Nanobody variants against a DUF3870 protein

The target is a DUF3870 domain-containing protein from Synergistaceae.

Target sequence: MEMNKKTLLFGGYSQFPQGTAGHEIFKYFGIGFVVDPESGEIVEVSSTFLSDLSSRFLSSAFVGKNIRDGGVGAGIKEFEARYFCKGKKTIIAAIIDAEKSYLNYLAQ

Starting nanobody: QVQLVESGGGMVQPGGSLRLSCAASGFTISDASMSWVRRAPGKGPEWVSTIYYVGDYINYADSVKGRFTISRDNAKNTLYLQMNSLKPEDTALYYCAARQYGSPNPHWGQGTQVTVSS

In silico complex, binder last:
Amino acid sequence: MEMNKKTLLFGGYSQFPQGTAGHEIFKYFGIGFVVDPESGEIVEVSSTFLSDLSSRFLSSAFVGKNIRDGGVGAGIKEFEARYFCKGKKTIIAAIIDAEKSYLNYLAQ
Amino acid sequence: QVQLVESGGGMVQPGGSLRLSCAASGFTISDASMSWVRRAPGKGPEWVSTIYYVGDYINYADSVKGRFTISRDNAKNTLYLQMNSLKPEDTALYYCAARQYGSPNPHWGQGTQVTVSS
Repeated sequence: MEMNKKTLLFGGYSQFPQGTAGHEIFKYFGIGFVVDPESGEIVEVSSTFLSDLSSRFLSSAFVGKNIRDGGVGAGIKEFEARYFCKGKKTIIAAIIDAEKSYLNYLAQ
Repeated sequence: QVQLVESGGGMVQPGGSLRLSCAASGFTISDASMSWVRRAPGKGPEWVSTIYYVGDYINYADSVKGRFTISRDNAKNTLYLQMNSLKPEDTALYYCAARQYGSPNPHWGQGTQVTVSS
């Protein structure tokens, strides 16, 4: 897989709730959005999911959406409506943290 | 036509509170990610908070977390920012912004001035 040299990576992290298996085994969930800064397109998503299936499913809600026009919010809506596994809120918190990185980048 | 109009700014002493409003027309705020952004004198824009149209999801800049609360009233099509424990560094022009998926650029209001000084 080739990355365009002009793309940027915006990362986010969240902590699994204490007293859960997720916290005891992983502690954190991480996500990255690879964005073309000229177009605003989300071109790739990475995560700390162990399974390729879960990683591809997460990516399917966000890749092709545009971070400048509320695409992260739209992706969250799509993901929340289609994802029925434990840890959903932790995953969404990491997504929101990644958009915070992008919003802070714009403020510079 | 989309319009965002901020109000509720003013002058307050440190430790005080203000509530900003952003009245939206031409679109439904529950269909957008709504944000507050501020610009202090001589500085670039600083993102303050976002409320996603899935209303359980809210994010804050670290500098305001615990002091500011973003909310909306969908019936009034209005976004709010409750600002408590205000500090002089909160002095800025506060804008609301709307990002609708599929629209190429965010919609911005004109801003409302908040001044925190003795």

The site spans helical target residues from G73 to E80 and from I92 to A107, plus loop residues from K65 to G70. All structures and outcomes here come from computation, not measurement. Numbering runs sequentially along each chain, not by an antibody scheme. Every swap is made in the binder, on the best design so far, called the baseline.

What happens with V54→N in CDR2 and N105→G in CDR3? The modelled interface improves, and this becomes the baseline. V54 rested against target K77, whereas the asparagine amide hydrogen-bonds to target E80. N105 had no stable partner, but the glycine backbone bonds to target D69. Either new bond could account for the gain.

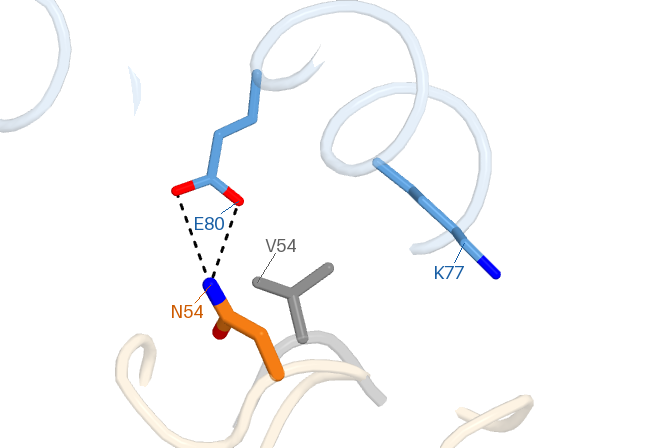
V54→N beside target K77 and E80, with the old side chain gray, the new one orange and target residues blue. Each close-up shows one of several predicted models, with close polar atoms joined by dashes; a bond that most other predictions lack is treated as absent in the text.

How do R99→L and Q100→V fare in CDR3? The variant ranks far lower. Leucine lies against target R68, E99, Y102 and L103, but cannot reproduce arginine's salt bridge to target E99. Binder position 100 only grazes the target before and after, so the lost charge pair is the likelier cause.

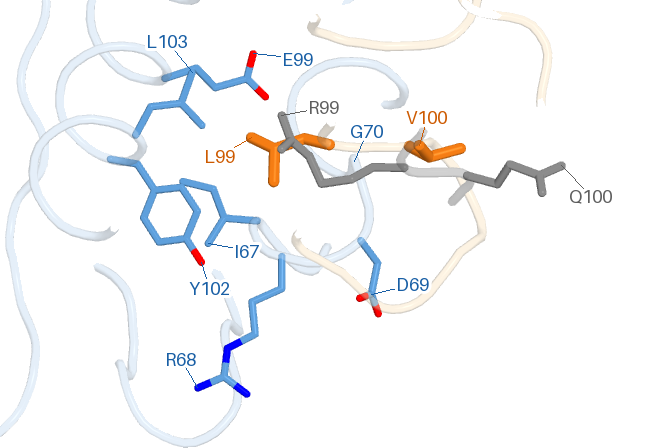
R99→L and Q100→V, with target R68, D69, E99 and L103.

What follows from Y53→R and Y57→S in CDR2? The modelled interface deteriorates sharply. Both tyrosines touched target I76 and hydrogen-bonded to target E80, with Y53 also reaching target K77, and Y57 target I92 and I96. The variant cannot be placed reliably, so blaming the loss of these rings and hydroxyls is an inference.

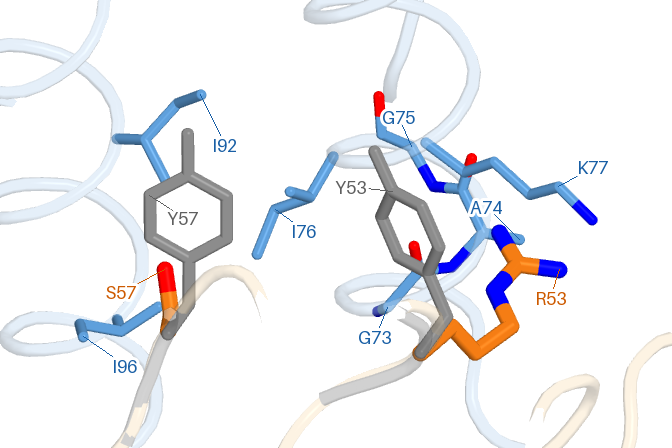
Y53→R and Y57→S laid onto the earlier pose, near target I76, K77, I92 and I96.

What about N59→I in CDR2 with Y101→M in CDR3? This pair ranks far lower. Isoleucine still touches target I96, but loses asparagine's bond to that backbone and its contact with target K100. Binder Y60 also loses its bond to K100. Methionine keeps the backbone bond to target D69 without tyrosine's packing against target K65, G70, G71 and A74. Either swap could be responsible.

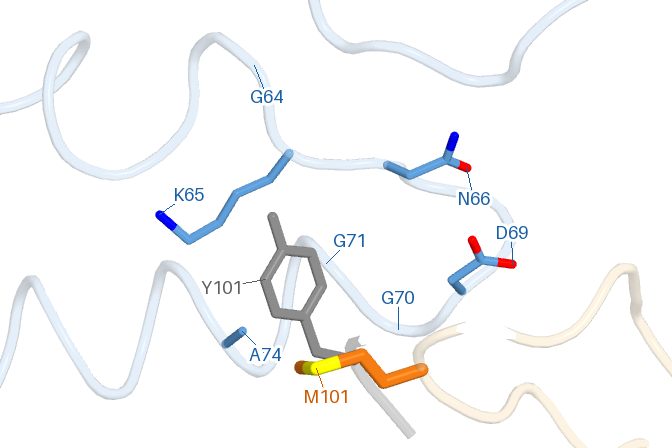
Y101→M near target K65, D69, G70, G71 and A74.

What does R99→F do alone? The design falls far down the ranking. The ring settles against target G70, the salt bridge to target E99 disappears, and binder Y53 and Y57 lose contact with target I76. Nonpolar bulk seems a poor substitute for a positive charge here.

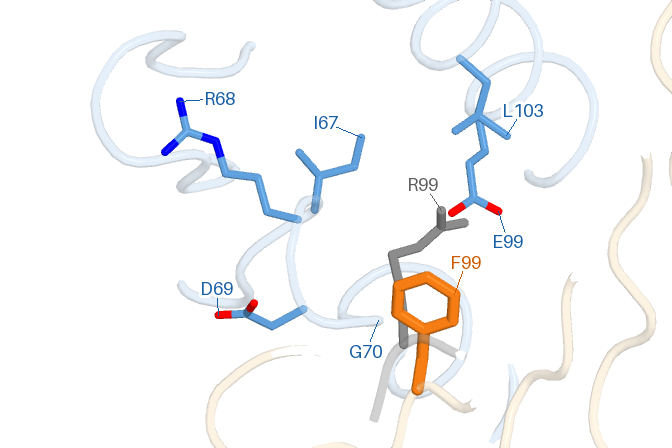
R99→F, with target R68, G70, E99 and L103.

Does P104→R in CDR3 make a difference? The ranking is essentially unchanged, and the baseline keeps proline. Both residues only brush target D69, so the added charge appears to find no firm partner.

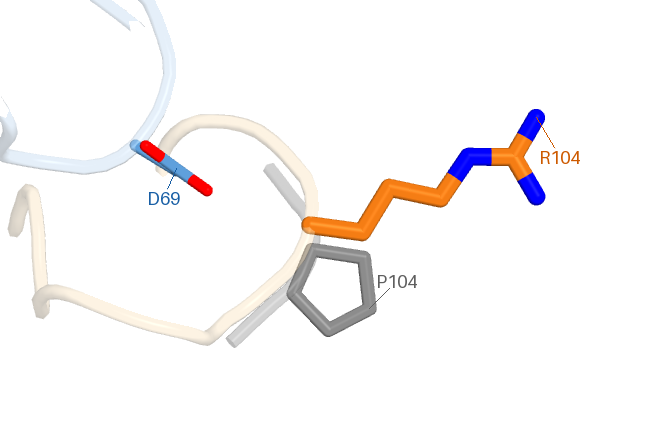
P104→R beside target D69.

How does R99→Q compare with the baseline? It ranks far lower. Glutamine is polar, but shorter than arginine and neutral, so it cannot form the salt bridge to target E99. That is a plausible cause, although the variant's position is too uncertain for its contacts to be read.

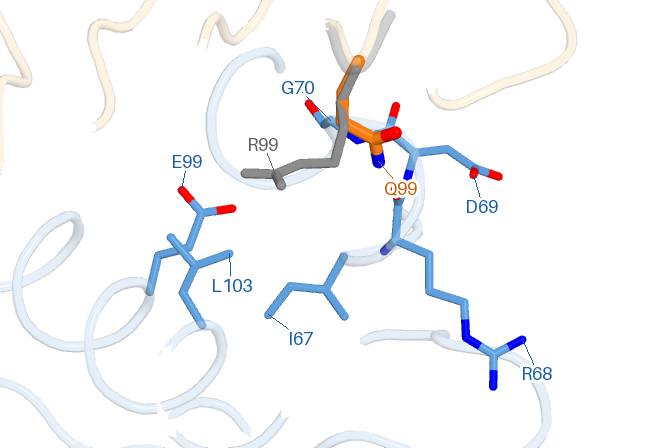
R99→Q laid onto the earlier pose, near target I67, R68 and E99.

What if Y52→H in CDR2 accompanies R99→L? The modelled interface deteriorates greatly, and no dependable arrangement emerges. Binder Y52 lay against target G73, I76, I96 and E99 and hydrogen-bonded to that glutamate. The trial thus replaces two polar partners of target E99 at once, leaving histidine's own effect unknown.

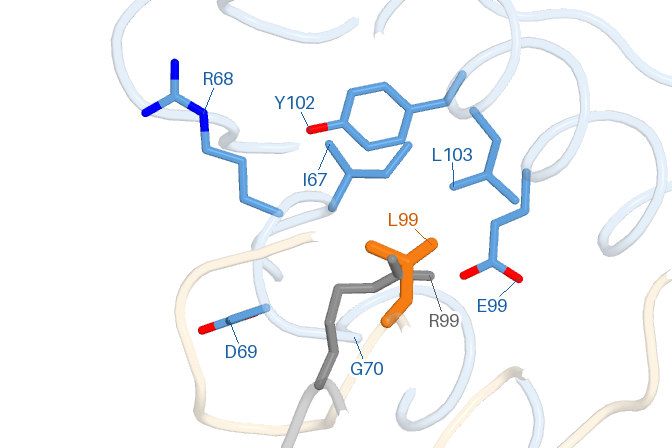
R99→L, with target R68, E99, Y102 and L103.

Where do D31→G in CDR1 and Y53→D leave the design? It ranks lower. D31 only skimmed target K77, and glycine makes no lasting contact. The new D53 forms a salt bridge with target K77, but gives up tyrosine's contact with target I76 and bond to target E80. The new charge pair apparently fails to offset what the two swaps remove.

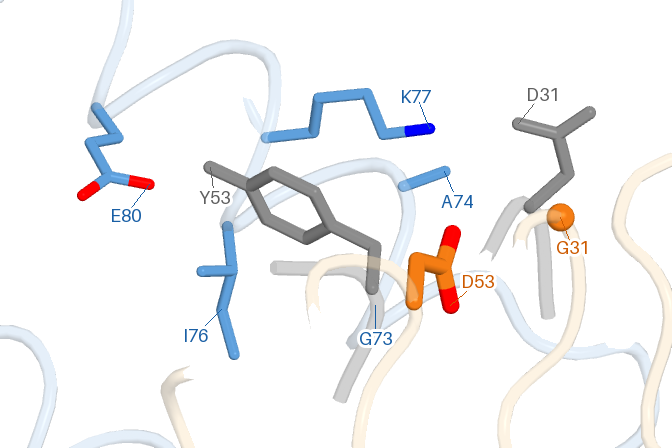
D31→G and Y53→D near target I76, K77 and E80.

What is the effect of Y101→E with P104→K? The modelled interface improves, and both swaps enter the baseline. Glutamate keeps the backbone bond to target D69 and the contact with target A74, while shedding tyrosine's other packing. Lysine, like proline, merely grazes D69. These contacts do not explain the gain, but suggest that binder position 101 needs no ring.

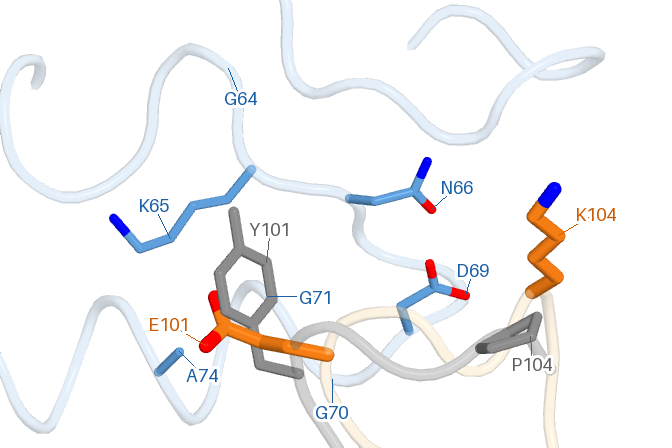
Y101→E and P104→K, with target K65, D69 and A74.

How does R99→F fare on this new baseline? The variant ranks lower. Here arginine bonds to the backbone of target I67, leans on target R68 and pairs with target E99. Phenylalanine trades all that for packing against target D69 and G70, and binder E101 loses its backbone bond to D69. The ring's inability to donate hydrogen bonds probably matters.

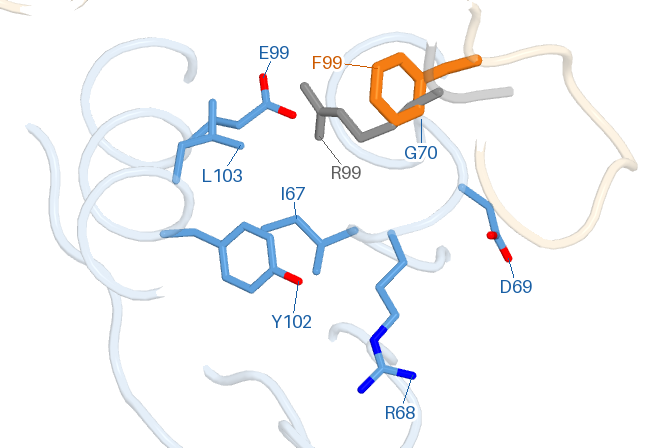
R99→F among target I67, R68, D69, G70 and E99.

What comes of G102→Q and G105→I in CDR3? The modelled interface deteriorates markedly. G102 lightly touched target D69 and G105 bonded to it through the backbone, but neither replacement holds a contact. Binder Y57 also loses packing against target I76 and E80. Glycine's small size or flexibility may let this loop approach D69, though the two positions are not tested separately.

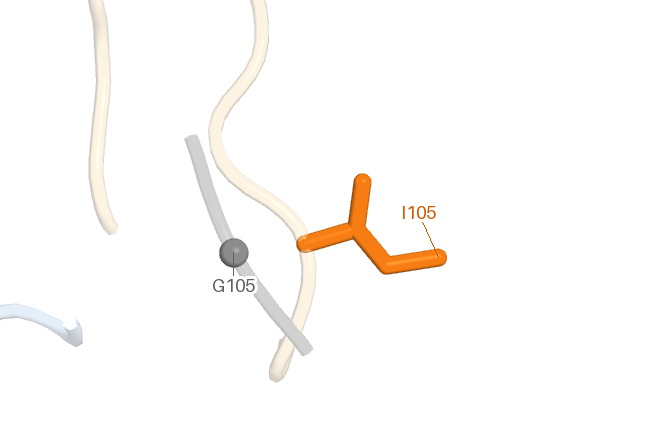
G105→I, with the old binder laid onto the new pose.

And R99→N? It ranks far lower. Asparagine touches target G70 but loses arginine's links to target I67, R68 and E99, and binder E101 loses its bond to target D69. A short, neutral amide seems to lack both the reach and the charge.

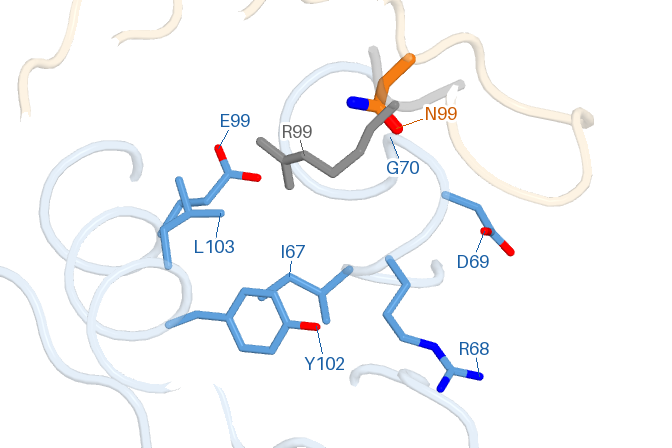
R99→N, with target I67, R68, G70 and E99.

What does I29→F in CDR1 do? The design ranks higher and becomes the baseline. Neither residue has a steady contact with the target. Elsewhere, binder D31 gains a salt bridge to target K77 and binder N59 regains contact with target K100, while binder Y53 leaves target I76. The larger side chain may act indirectly, by repositioning CDR1.

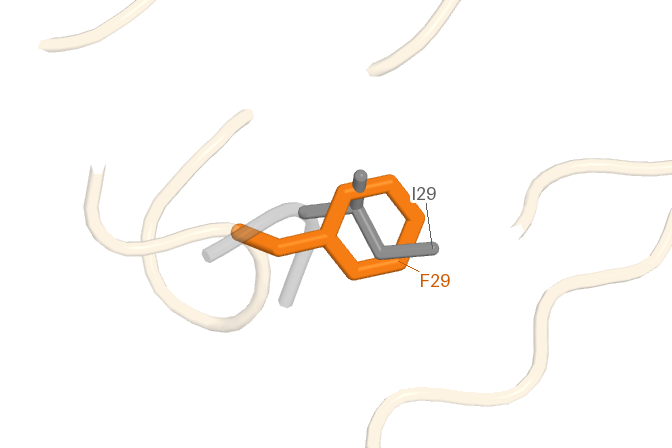
I29→F, with no target residue near enough to be drawn.

How do Y57→F and the CDR3 swap S103→R turn out? The modelled interface holds about level, and neither swap is kept. Phenylalanine loses the hydroxyl bond to target E80, but still lies against target I76, E80 and I92 and adds I96. Binder position 103 only brushes target D69 either way, while binder R99 regains a salt bridge to target E99 that this baseline lacks. The ring may matter more than its hydroxyl, unless opposing effects cancel.

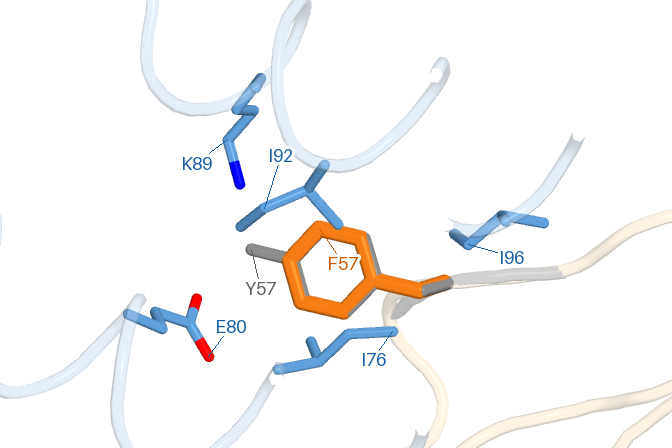
Y57→F beside target I76, E80, I92 and I96.

What results from R99→G with G102→R? The pair ranks far lower. In this baseline R99 only skims target I67 through G70, L103 and L106, and glycine grazes just D69 and G70. Arginine at binder position 102 loses glycine's backbone bond to target D69. The cost could come from that bond, the missing R99 side chain, or both.

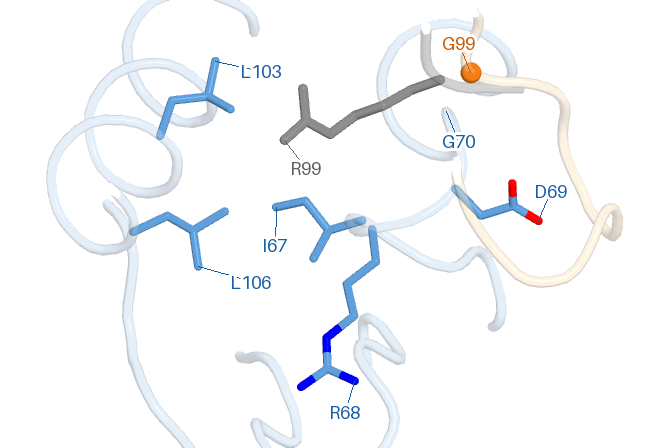
R99→G, with target I67 through G70, L103 and L106.

How does the design respond to Y52→W? Its modelled interface deteriorates severely, leaving no trustworthy placement. Tryptophan is bulkier and lacks the hydroxyl that bonded to target E99, so it may not fit tyrosine's place among target G73, I76 and I96.

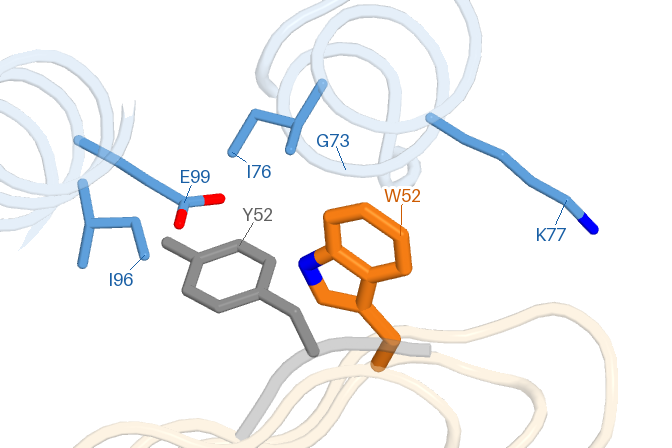
Y52→W near target G73, I76, I96 and E99.

The best design overall carries I29→F, V54→N, Y101→E, P104→K and N105→G. It ranks far higher than the start, and its interface is predicted with confidence.

Final nanobody: QVQLVESGGGMVQPGGSLRLSCAASGFTFSDASMSWVRRAPGKGPEWVSTIYYNGDYINYADSVKGRFTISRDNAKNTLYLQMNSLKPEDTALYYCAARQEGSKGPHWGQGTQVTVSS

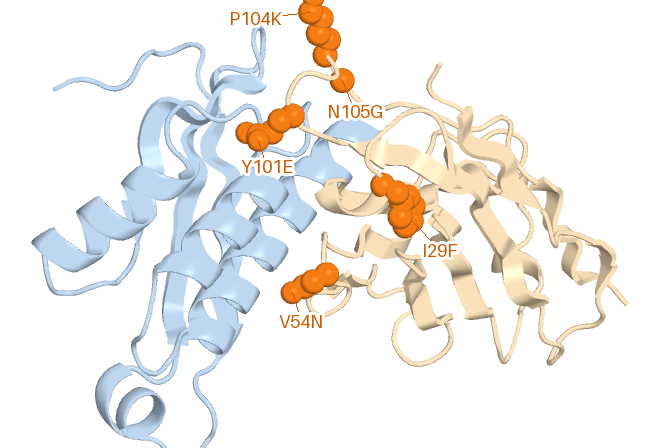
The final complex, with the target pale blue, the binder pale orange and side chains that differ from the start as orange spheres.

Against this target, the predictions favor aromatic CDR2 residues on the helical surface: binder Y52 bonding to target E99, Y53 reaching target K77 and E80, and tyrosine or perhaps phenylalanine at 57 covering target I76 and I92. Binder W47, N59, Y60 and D62 surround target K100, although only N59 was varied. In CDR1, phenylalanine at 29 is favored, and comes with a salt bridge from binder D31 to target K77.

In CDR3, the predictions favor arginine at 99, where every replacement tried ranks lower even though its salt bridge is not always present. Binder positions 100, 101, 102, 104 and 105 hold target D69 through their backbones, with charged side chains accepted at 101 and 104 and glycine apparently preferred at 102 and 105. The modelled results argue against neutral residues at 99 and tryptophan at 52 and, less certainly because those swaps came in pairs, against removing the CDR2 rings or adding bulk at the CDR3 glycines.